Interviewer: The only methionine at this site sits in a strand, with hydrophobic helix residues nearby. It belongs to the target, ribulose-phosphate 3-epimerase from Streptococcus, possibly just one domain of it.

The target sequence is MSNNKIAPSILAADYANFASELKRIEETSAEYVHIDIMDGQFVPNITFGADVVASMRKHSKLVFDCHLMVVNPERFVDAFAQAGADIMTIHAESTLHIHGALQKLKKLA

The starting minibinder, 78 residues long, is SRNAMIQMLDAAEDMADELEAEGENVSSTRTENGFTLTLEMEYEDGEHSQTITLTVEDGRLTIIIEADGRRLEIIIIN

Folding the sequences together gives this model.
Amino acid sequence: MSNNKIAPSILAADYANFASELKRIEETSAEYVHIDIMDGQFVPNITFGADVVASMRKHSKLVFDCHLMVVNPERFVDAFAQAGADIMTIHAESTLHIHGALQKLKKLA
Amino acid sequence: SRNAMIQMLDAAEDMADELEAEGENVSSTRTENGFTLTLEMEYEDGEHSQTITLTVEDGRLTIIIEADGRRLEIIIIN
Repeated sequence: MSNNKIAPSILAADYANFASELKRIEETSAEYVHIDIMDGQFVPNITFGADVVASMRKHSKLVFDCHLMVVNPERFVDAFAQAGADIMTIHAESTLHIHGALQKLKKLA
Repeated sequence: SRNAMIQMLDAAEDMADELEAEGENVSSTRTENGFTLTLEMEYEDGEHSQTITLTVEDGRLTIIIEADGRRLEIIIIN
């Protein structure tokens, strides 16, 4: 399934011009945009958070594929969902609280 | 870590059993590497359903939540 999809990464984009960068991607055959979220603790770099993703959402109908390279990502699942993430990838090792993530899913059901 | 992901299928199945015991309209299907739960609710504006699908494959757990034409996918990787 994912092997047949192209997901350009926004990491290389001009962060001052997300709207035009997203428009450029939409003018290709791409259906996804890959969005790397970094907190400076899980990885030694900081990118952007949910408010930035929410602003990007206003300018695109692409599938937002958010890769959360953050510690304790369960804290942010709701925020990124509300921001318009369609896919959230998290690392099991970044959370010692897998039961907490499951508890969050219980509340959604 | 695969064992932890399989344990999340078991925990989701327990959650479905708890919802059913509380009187919720729940249907579910368990497979070796997956679990699907559908919860149907009646509100003033009509019937709504939420489906949660968990799949364990190739060292990842994929969780798909679908409700009211919206879809969210959460992927847990090692």

How do they meet?

Designer: The binder's fifth strand pairs with the target's backbone from Asp86 to Ala92, with binder Leu72 and Ile74 against that methionine, Met88. From the binder's helix, Met8 touches target Ile98 and Leu102, and Met15 touches target Lys106. All structures and outcomes here are computed predictions about the interface, not measurements. Each trial makes swaps in the reference, the best binder so far.

Interviewer: If alanine 11 to glycine and isoleucine 52 to valine were the only differences, would binding stay the same?

Designer: Yes, about the same in the prediction, so the reference stands. Helix position 11 only grazes the target's Leu102 with either residue. Val52, in the third strand, loses the isoleucine's contact with target Ala109.

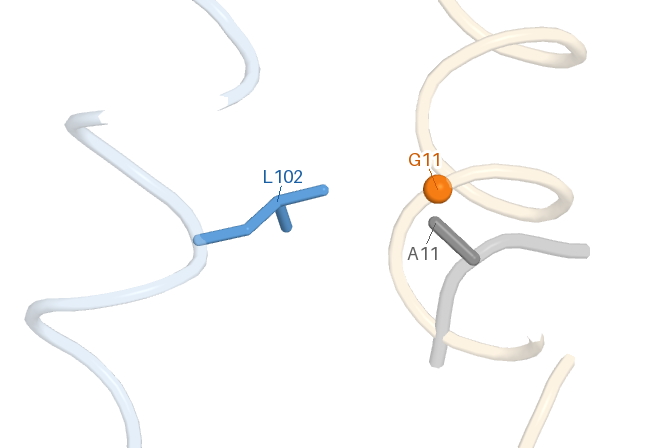
Alanine 11 to glycine beside Leu102, with the old side chain gray, the new one orange and the target's residues blue. These views use one predicted model apiece and draw its polar contacts as dashes; the text counts only contacts that most of the models share.

Interviewer: Suppose the only swap is isoleucine 52 to alanine. Is that an upgrade?

Designer: No, it is predicted to be a wash and is not kept. The contact with target Ala109 disappears again, which suggests it contributes little.

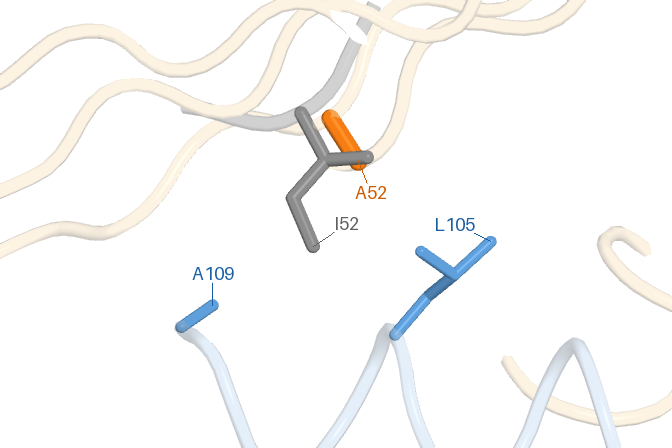
Isoleucine 52 to alanine, with target Leu105 and Ala109.

Interviewer: How do glutamate 73 to histidine and isoleucine 77 to leucine change affinity?

Designer: They probably lower it, and the reference stays. Both fifth-strand positions keep their backbone hydrogen bonds, and His73 still lies against target Ile87. Leu77 keeps target Thr89 but loses His91. Isoleucine's branch near the backbone favors strands and may fit better here, though either swap could be responsible.

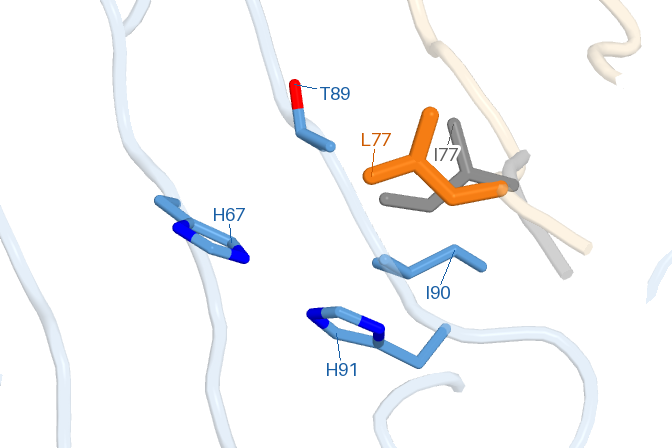
Isoleucine 77 to leucine, with target His67, Thr89, Ile90 and His91.

Interviewer: Is leucine 39 to lysine bad news for binding?

Designer: Neither good nor bad, by the prediction, and it is not carried forward. This second-strand position has no lasting contact with the target before or after, which may be why a charge is tolerated.

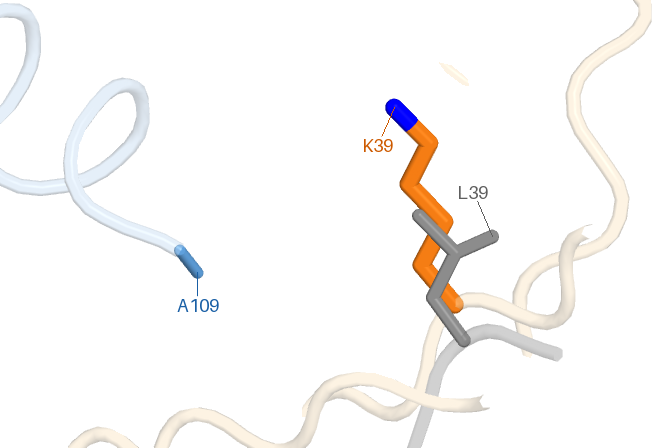
Leucine 39 to lysine, with target Ala109.

Interviewer: Leucine 19 to glutamate with asparagine 78 to methionine would impair recognition. True?

Designer: Not true. Predicted recognition improves, and this becomes the reference. Helix residue Leu19 has no stable partner, whereas Glu19 forms a salt bridge with target Lys106. At the binder's tail, Asn78 only brushes target His91, while Met78 rests on Ile98. Both changes make chemical sense, one pairing charges and the other joining hydrophobic surfaces, but the credit cannot be divided.

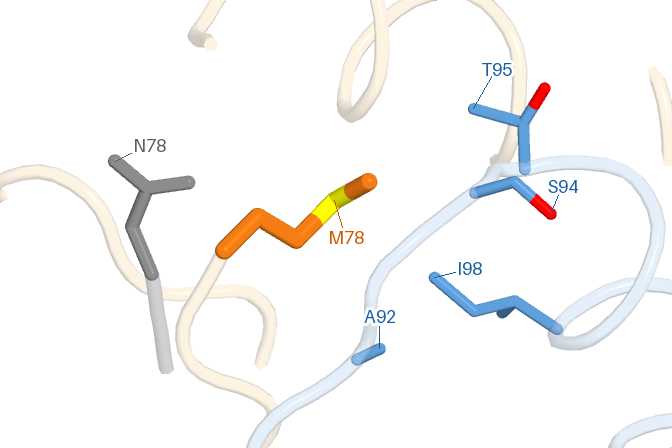
Asparagine 78 to methionine, with target Ala92, Ser94, Thr95 and Ile98.

Interviewer: If leucine 54 to arginine were the only difference, would binding stay the same?

Designer: No, it is predicted to increase, and Arg54 joins the reference. In the third strand, Leu54 skims target Leu102, while Arg54 skims Lys106, a like charge, so its own contacts do not explain the gain. The pose shifts, however. Binder Ala4 now meets target Ala92 and Glu93, and Met5 meets Ala92, while some other contacts go. That reseating may be the benefit.

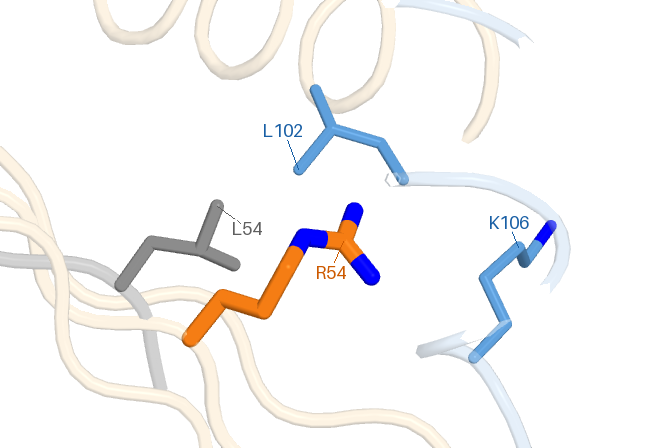
Leucine 54 to arginine, with target Leu102 and Lys106.

Interviewer: Suppose we swap arginine 70 to isoleucine. Is that an upgrade?

Designer: No, a large predicted downgrade, so Arg70 stays. From the fifth strand it hydrogen-bonds to the backbone of target Ala81 and Ala85. Isoleucine's side chain cannot donate such bonds and finds no steady partner. The arginine appears to anchor this end of the interface.

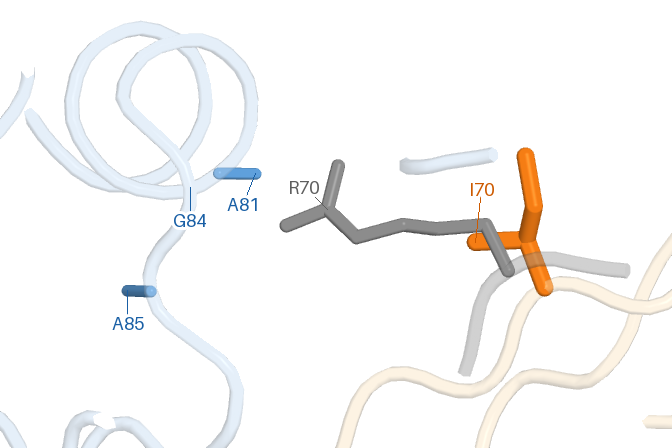
Arginine 70 to isoleucine, with target Ala81, Gly84 and Ala85.

Interviewer: How do alanine 4 to asparagine and isoleucine 75 to glutamine change affinity?

Designer: They probably lower it, so neither is kept. Asn4, in the helix, retains alanine's contacts and adds hydrogen bonds to the backbone of target Ala92 and Thr95. Gln75 preserves the strand pairing and still touches target Ile87 and Thr89. A polar amide may suit that surface less than isoleucine does, but the contacts do not settle the cause.

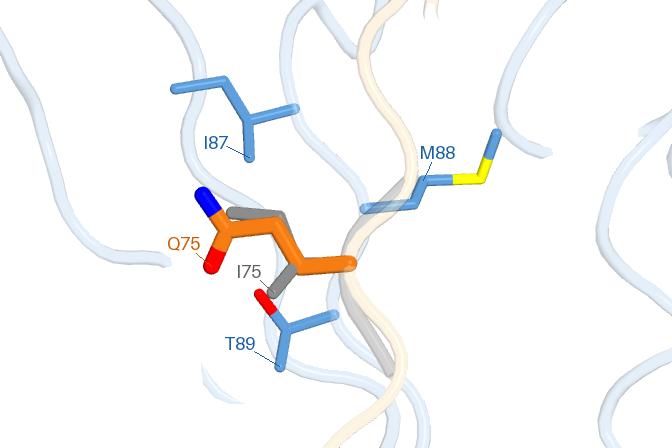
Isoleucine 75 to glutamine, with target Ile87, Met88 and Thr89.

Interviewer: Are glutamate 19 to leucine and methionine 78 to asparagine bad news?

Designer: Yes, very bad news in the prediction, and the reference holds. No reliable binding arrangement emerges. These swaps restore the starting residues where the reference has Glu19's salt bridge to target Lys106 and Met78's backbone hydrogen bond to His91. With Arg54 present, the binder seems to depend on at least one of those residues.

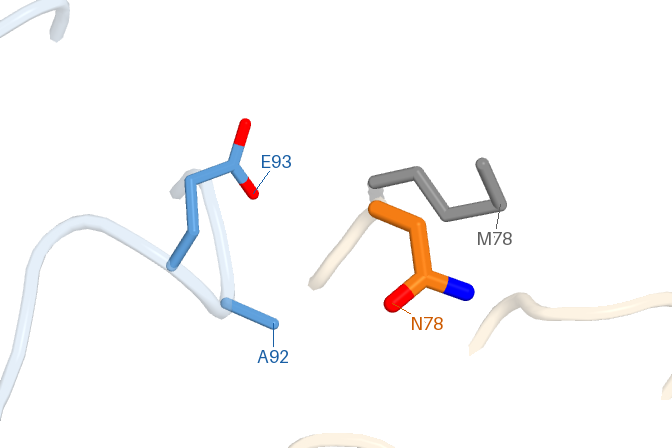
Methionine 78 to asparagine, with target Ala92 and Glu93.

Interviewer: Arginine 54 to aspartate with leucine 72 to tyrosine would impair recognition. True?

Designer: True, predicted recognition falls sharply, and both are dropped. Asp54 gains a salt bridge with target Lys106. Tyr72 keeps target Met88 but trades Leu108 for Ala81, and binder Ile63 loses target Leu105. The ring may fit poorly, or losing arginine may matter. An added salt bridge does not guarantee a better design.

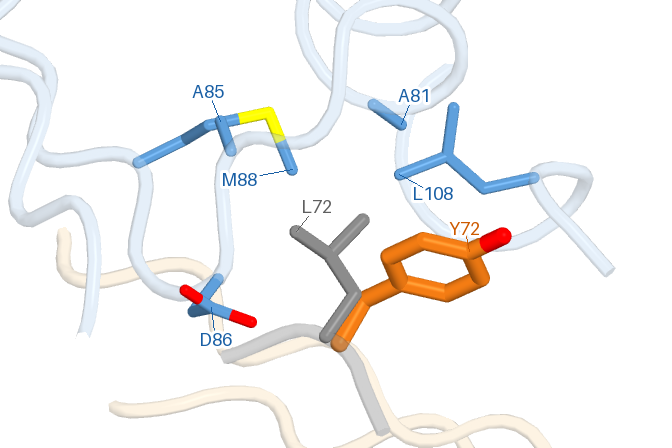
Leucine 72 to tyrosine, with target Ala81, Ala85, Asp86, Met88 and Leu108.

Interviewer: If leucine 61 to isoleucine were the only difference, would binding stay the same?

Designer: No, it is expected to decrease, so Leu61 remains. This fourth-strand residue loses its faint touch on target Leu102. Binder Met41 also loses target Lys106, and Gln50 and Ile65 lose Lys107. Moving the side chain's branch may disturb how the binder's sheet sits.

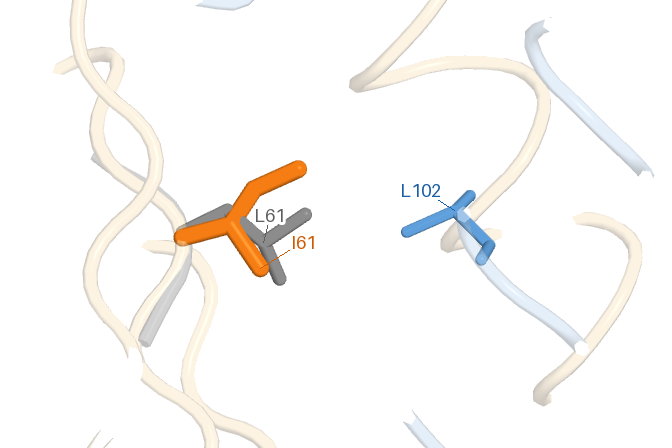
Leucine 61 to isoleucine, with target Leu102.

Interviewer: Suppose we swap alanine 11 to tyrosine and tyrosine 43 to phenylalanine. An upgrade?

Designer: No, a steep predicted downgrade, and the reference is unchanged. Ala11 lightly brushes target Ile98 and Leu102, whereas Tyr11 presses on Leu102. In a loop, Phe43 loses tyrosine's slight contact with target Leu108. Binder Ala4 and Met5 come away from target Ala92, so the ring at 11 may be displacing the helix, although it is not tested alone.

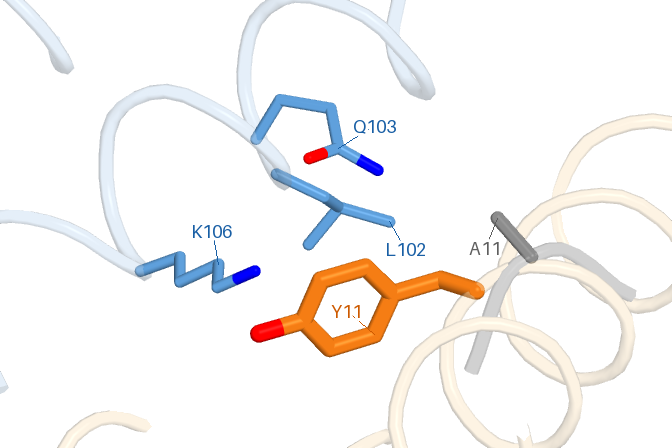
Alanine 11 to tyrosine, with the old binder laid onto the new pose and target Leu102, Gln103 and Lys106.

Interviewer: How do alanine 11 to methionine and arginine 70 to tyrosine change affinity?

Designer: They probably lower it greatly, and neither is adopted. Met11 makes fuller contact with target Ile98 and Leu102, but binder Ala4 and Met5 again lose Ala92. Tyr70 gives up arginine's hydrogen bonds and only grazes target Ala81 and Ala109. Replacing Arg70 is already costly alone, so Met11's share is uncertain.

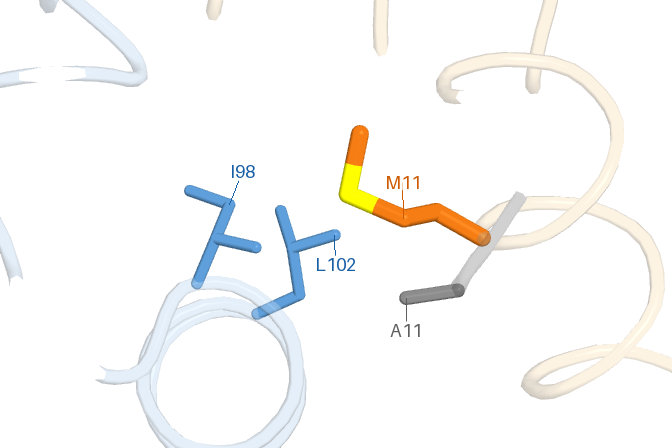
Alanine 11 to methionine, with target Ile98 and Leu102.

Interviewer: Are leucine 72 to phenylalanine and isoleucine 77 to leucine bad news?

Designer: Yes, predicted binding is much weaker, so the reference stays. Phe72 keeps target Met88 and Leu108 and adds Ala81, while Leu77 again loses His91. Binder Arg54 also ends up close to target Lys106, where the charges may repel. Each swap resembles part of an earlier losing pair, but neither is isolated.

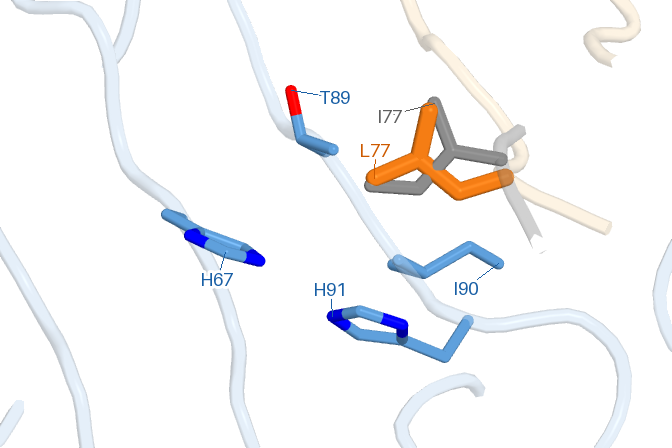
Isoleucine 77 to leucine, with target His67, Thr89, Ile90 and His91.

Interviewer: Isoleucine 52 to leucine with leucine 72 to alanine would impair recognition. True?

Designer: True, severely so in the prediction, which finds no convincing pose. Neither is kept. Ile52 only skims target Lys106 in the reference and tolerates trimming in earlier trials. Leu72 lies against target Met88 and Leu108, so shortening it is the likelier cause.

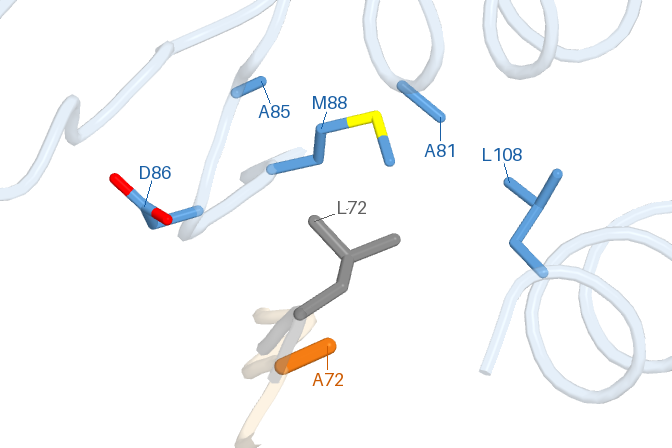
Leucine 72 to alanine, with target Ala81, Ala85, Asp86, Met88 and Leu108.

Interviewer: If alanine 11 to isoleucine and leucine 72 to alanine were the only differences, would binding stay the same?

Designer: No, predicted binding drops steeply, again without a dependable pose, and the reference stands. Ala72 is common to both results, which suggests it leaves a gap beside target Met88 and Leu108. Extra bulk at 11, near target Ile98 and Leu102, may contribute too.

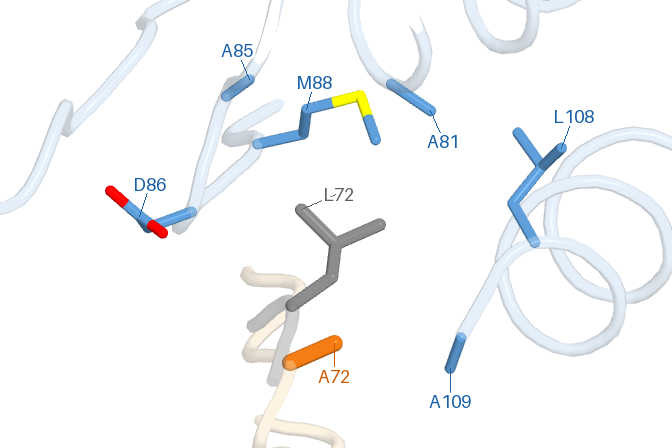
Leucine 72 to alanine, with target Ala81, Ala85, Asp86, Met88, Leu108 and Ala109.

Interviewer: Suppose we swap isoleucine 74 to methionine. Is that an upgrade?

Designer: No, a major predicted downgrade, so Ile74 stays. This fifth-strand residue lightly touches target Val77, Met88 and Leu105, and methionine meets them more fully. Yet binder Gln50 and Ile65 lose target Lys107, and Gln50 loses its hydrogen bond to the Leu108 backbone. The longer side chain may gain local contact at the expense of the wider fit.

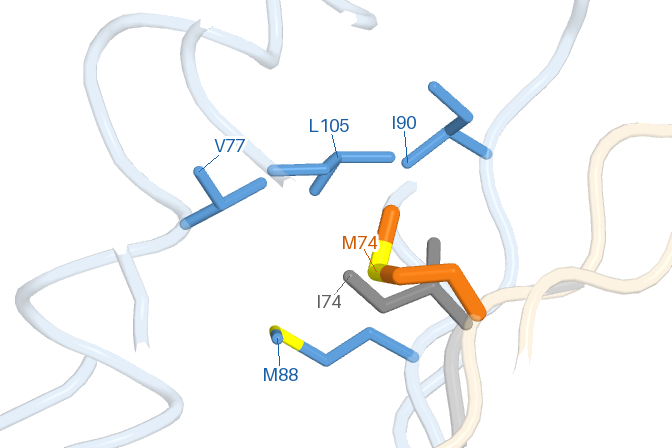
Isoleucine 74 to methionine, with target Val77, Met88, Ile90 and Leu105.

Interviewer: How do glutamate 19 to aspartate and arginine 71 to lysine change affinity?

Designer: They probably lower it a great deal, and are not kept. Asp19 still bridges to target Lys106, and Lys71, in the fifth strand, grazes target Asp86 as arginine does. Elsewhere, binder Met5 loses target Ala92, Met8 loses Leu102, and Arg54 sits close to Lys106. The shorter acid may pull the helix out of place, but that is an inference from a paired swap.

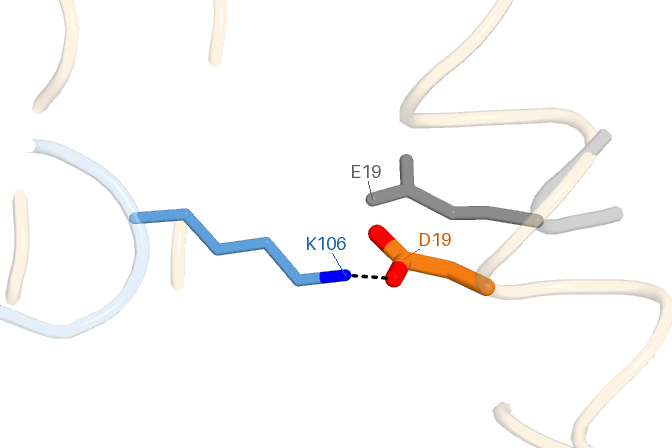
Glutamate 19 to aspartate, with target Lys106.

Interviewer: Which design is best overall?

Designer: The one carrying leucine 19 to glutamate, leucine 54 to arginine and asparagine 78 to methionine. It is predicted to bind far better than the start, with a confidently modelled interface.

Its sequence is SRNAMIQMLDAAEDMADEEEAEGENVSSTRTENGFTLTLEMEYEDGEHSQTITRTVEDGRLTIIIEADGRRLEIIIIM

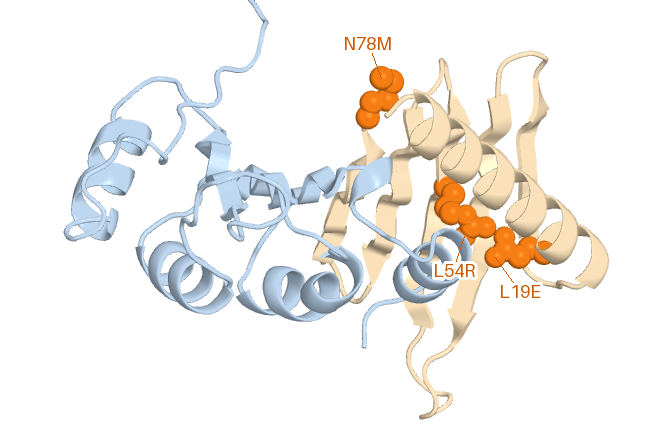
The final complex, with the target pale blue, the binder pale orange and side chains that differ from the start as orange spheres.

Interviewer: What does this target want from a binder?

Designer: The predictions favor a strand paired with the target's Asp86 to Ala92 stretch through binder Glu73, Ile75 and Ile77. Around it they favor moderately sized hydrophobic side chains, with Leu72 against target Met88 and Leu108, isoleucine at 74 and leucine at 61. Arg70 supplies hydrogen bonds to the target's backbone at Ala81 and Ala85.

On the binder's helix, they favor Met8 and Met15 over the target's hydrophobic surface around Leu102, a small residue at 11, and glutamate at 19 reaching Lys106. Glu19 and Met78 are supported as a pair, and Arg54 seems to help through the overall pose. Positions 39 and 52 look tolerant in the starting design.

They argue against replacing Arg70 or lengthening Ile74. On the weaker evidence of paired swaps, they also disfavor rings or alanine at 72, bulk at 11, leucine at 77 and a shorter acid at 19. Here a new contact often comes with losses elsewhere, so it has to be judged against the whole fit.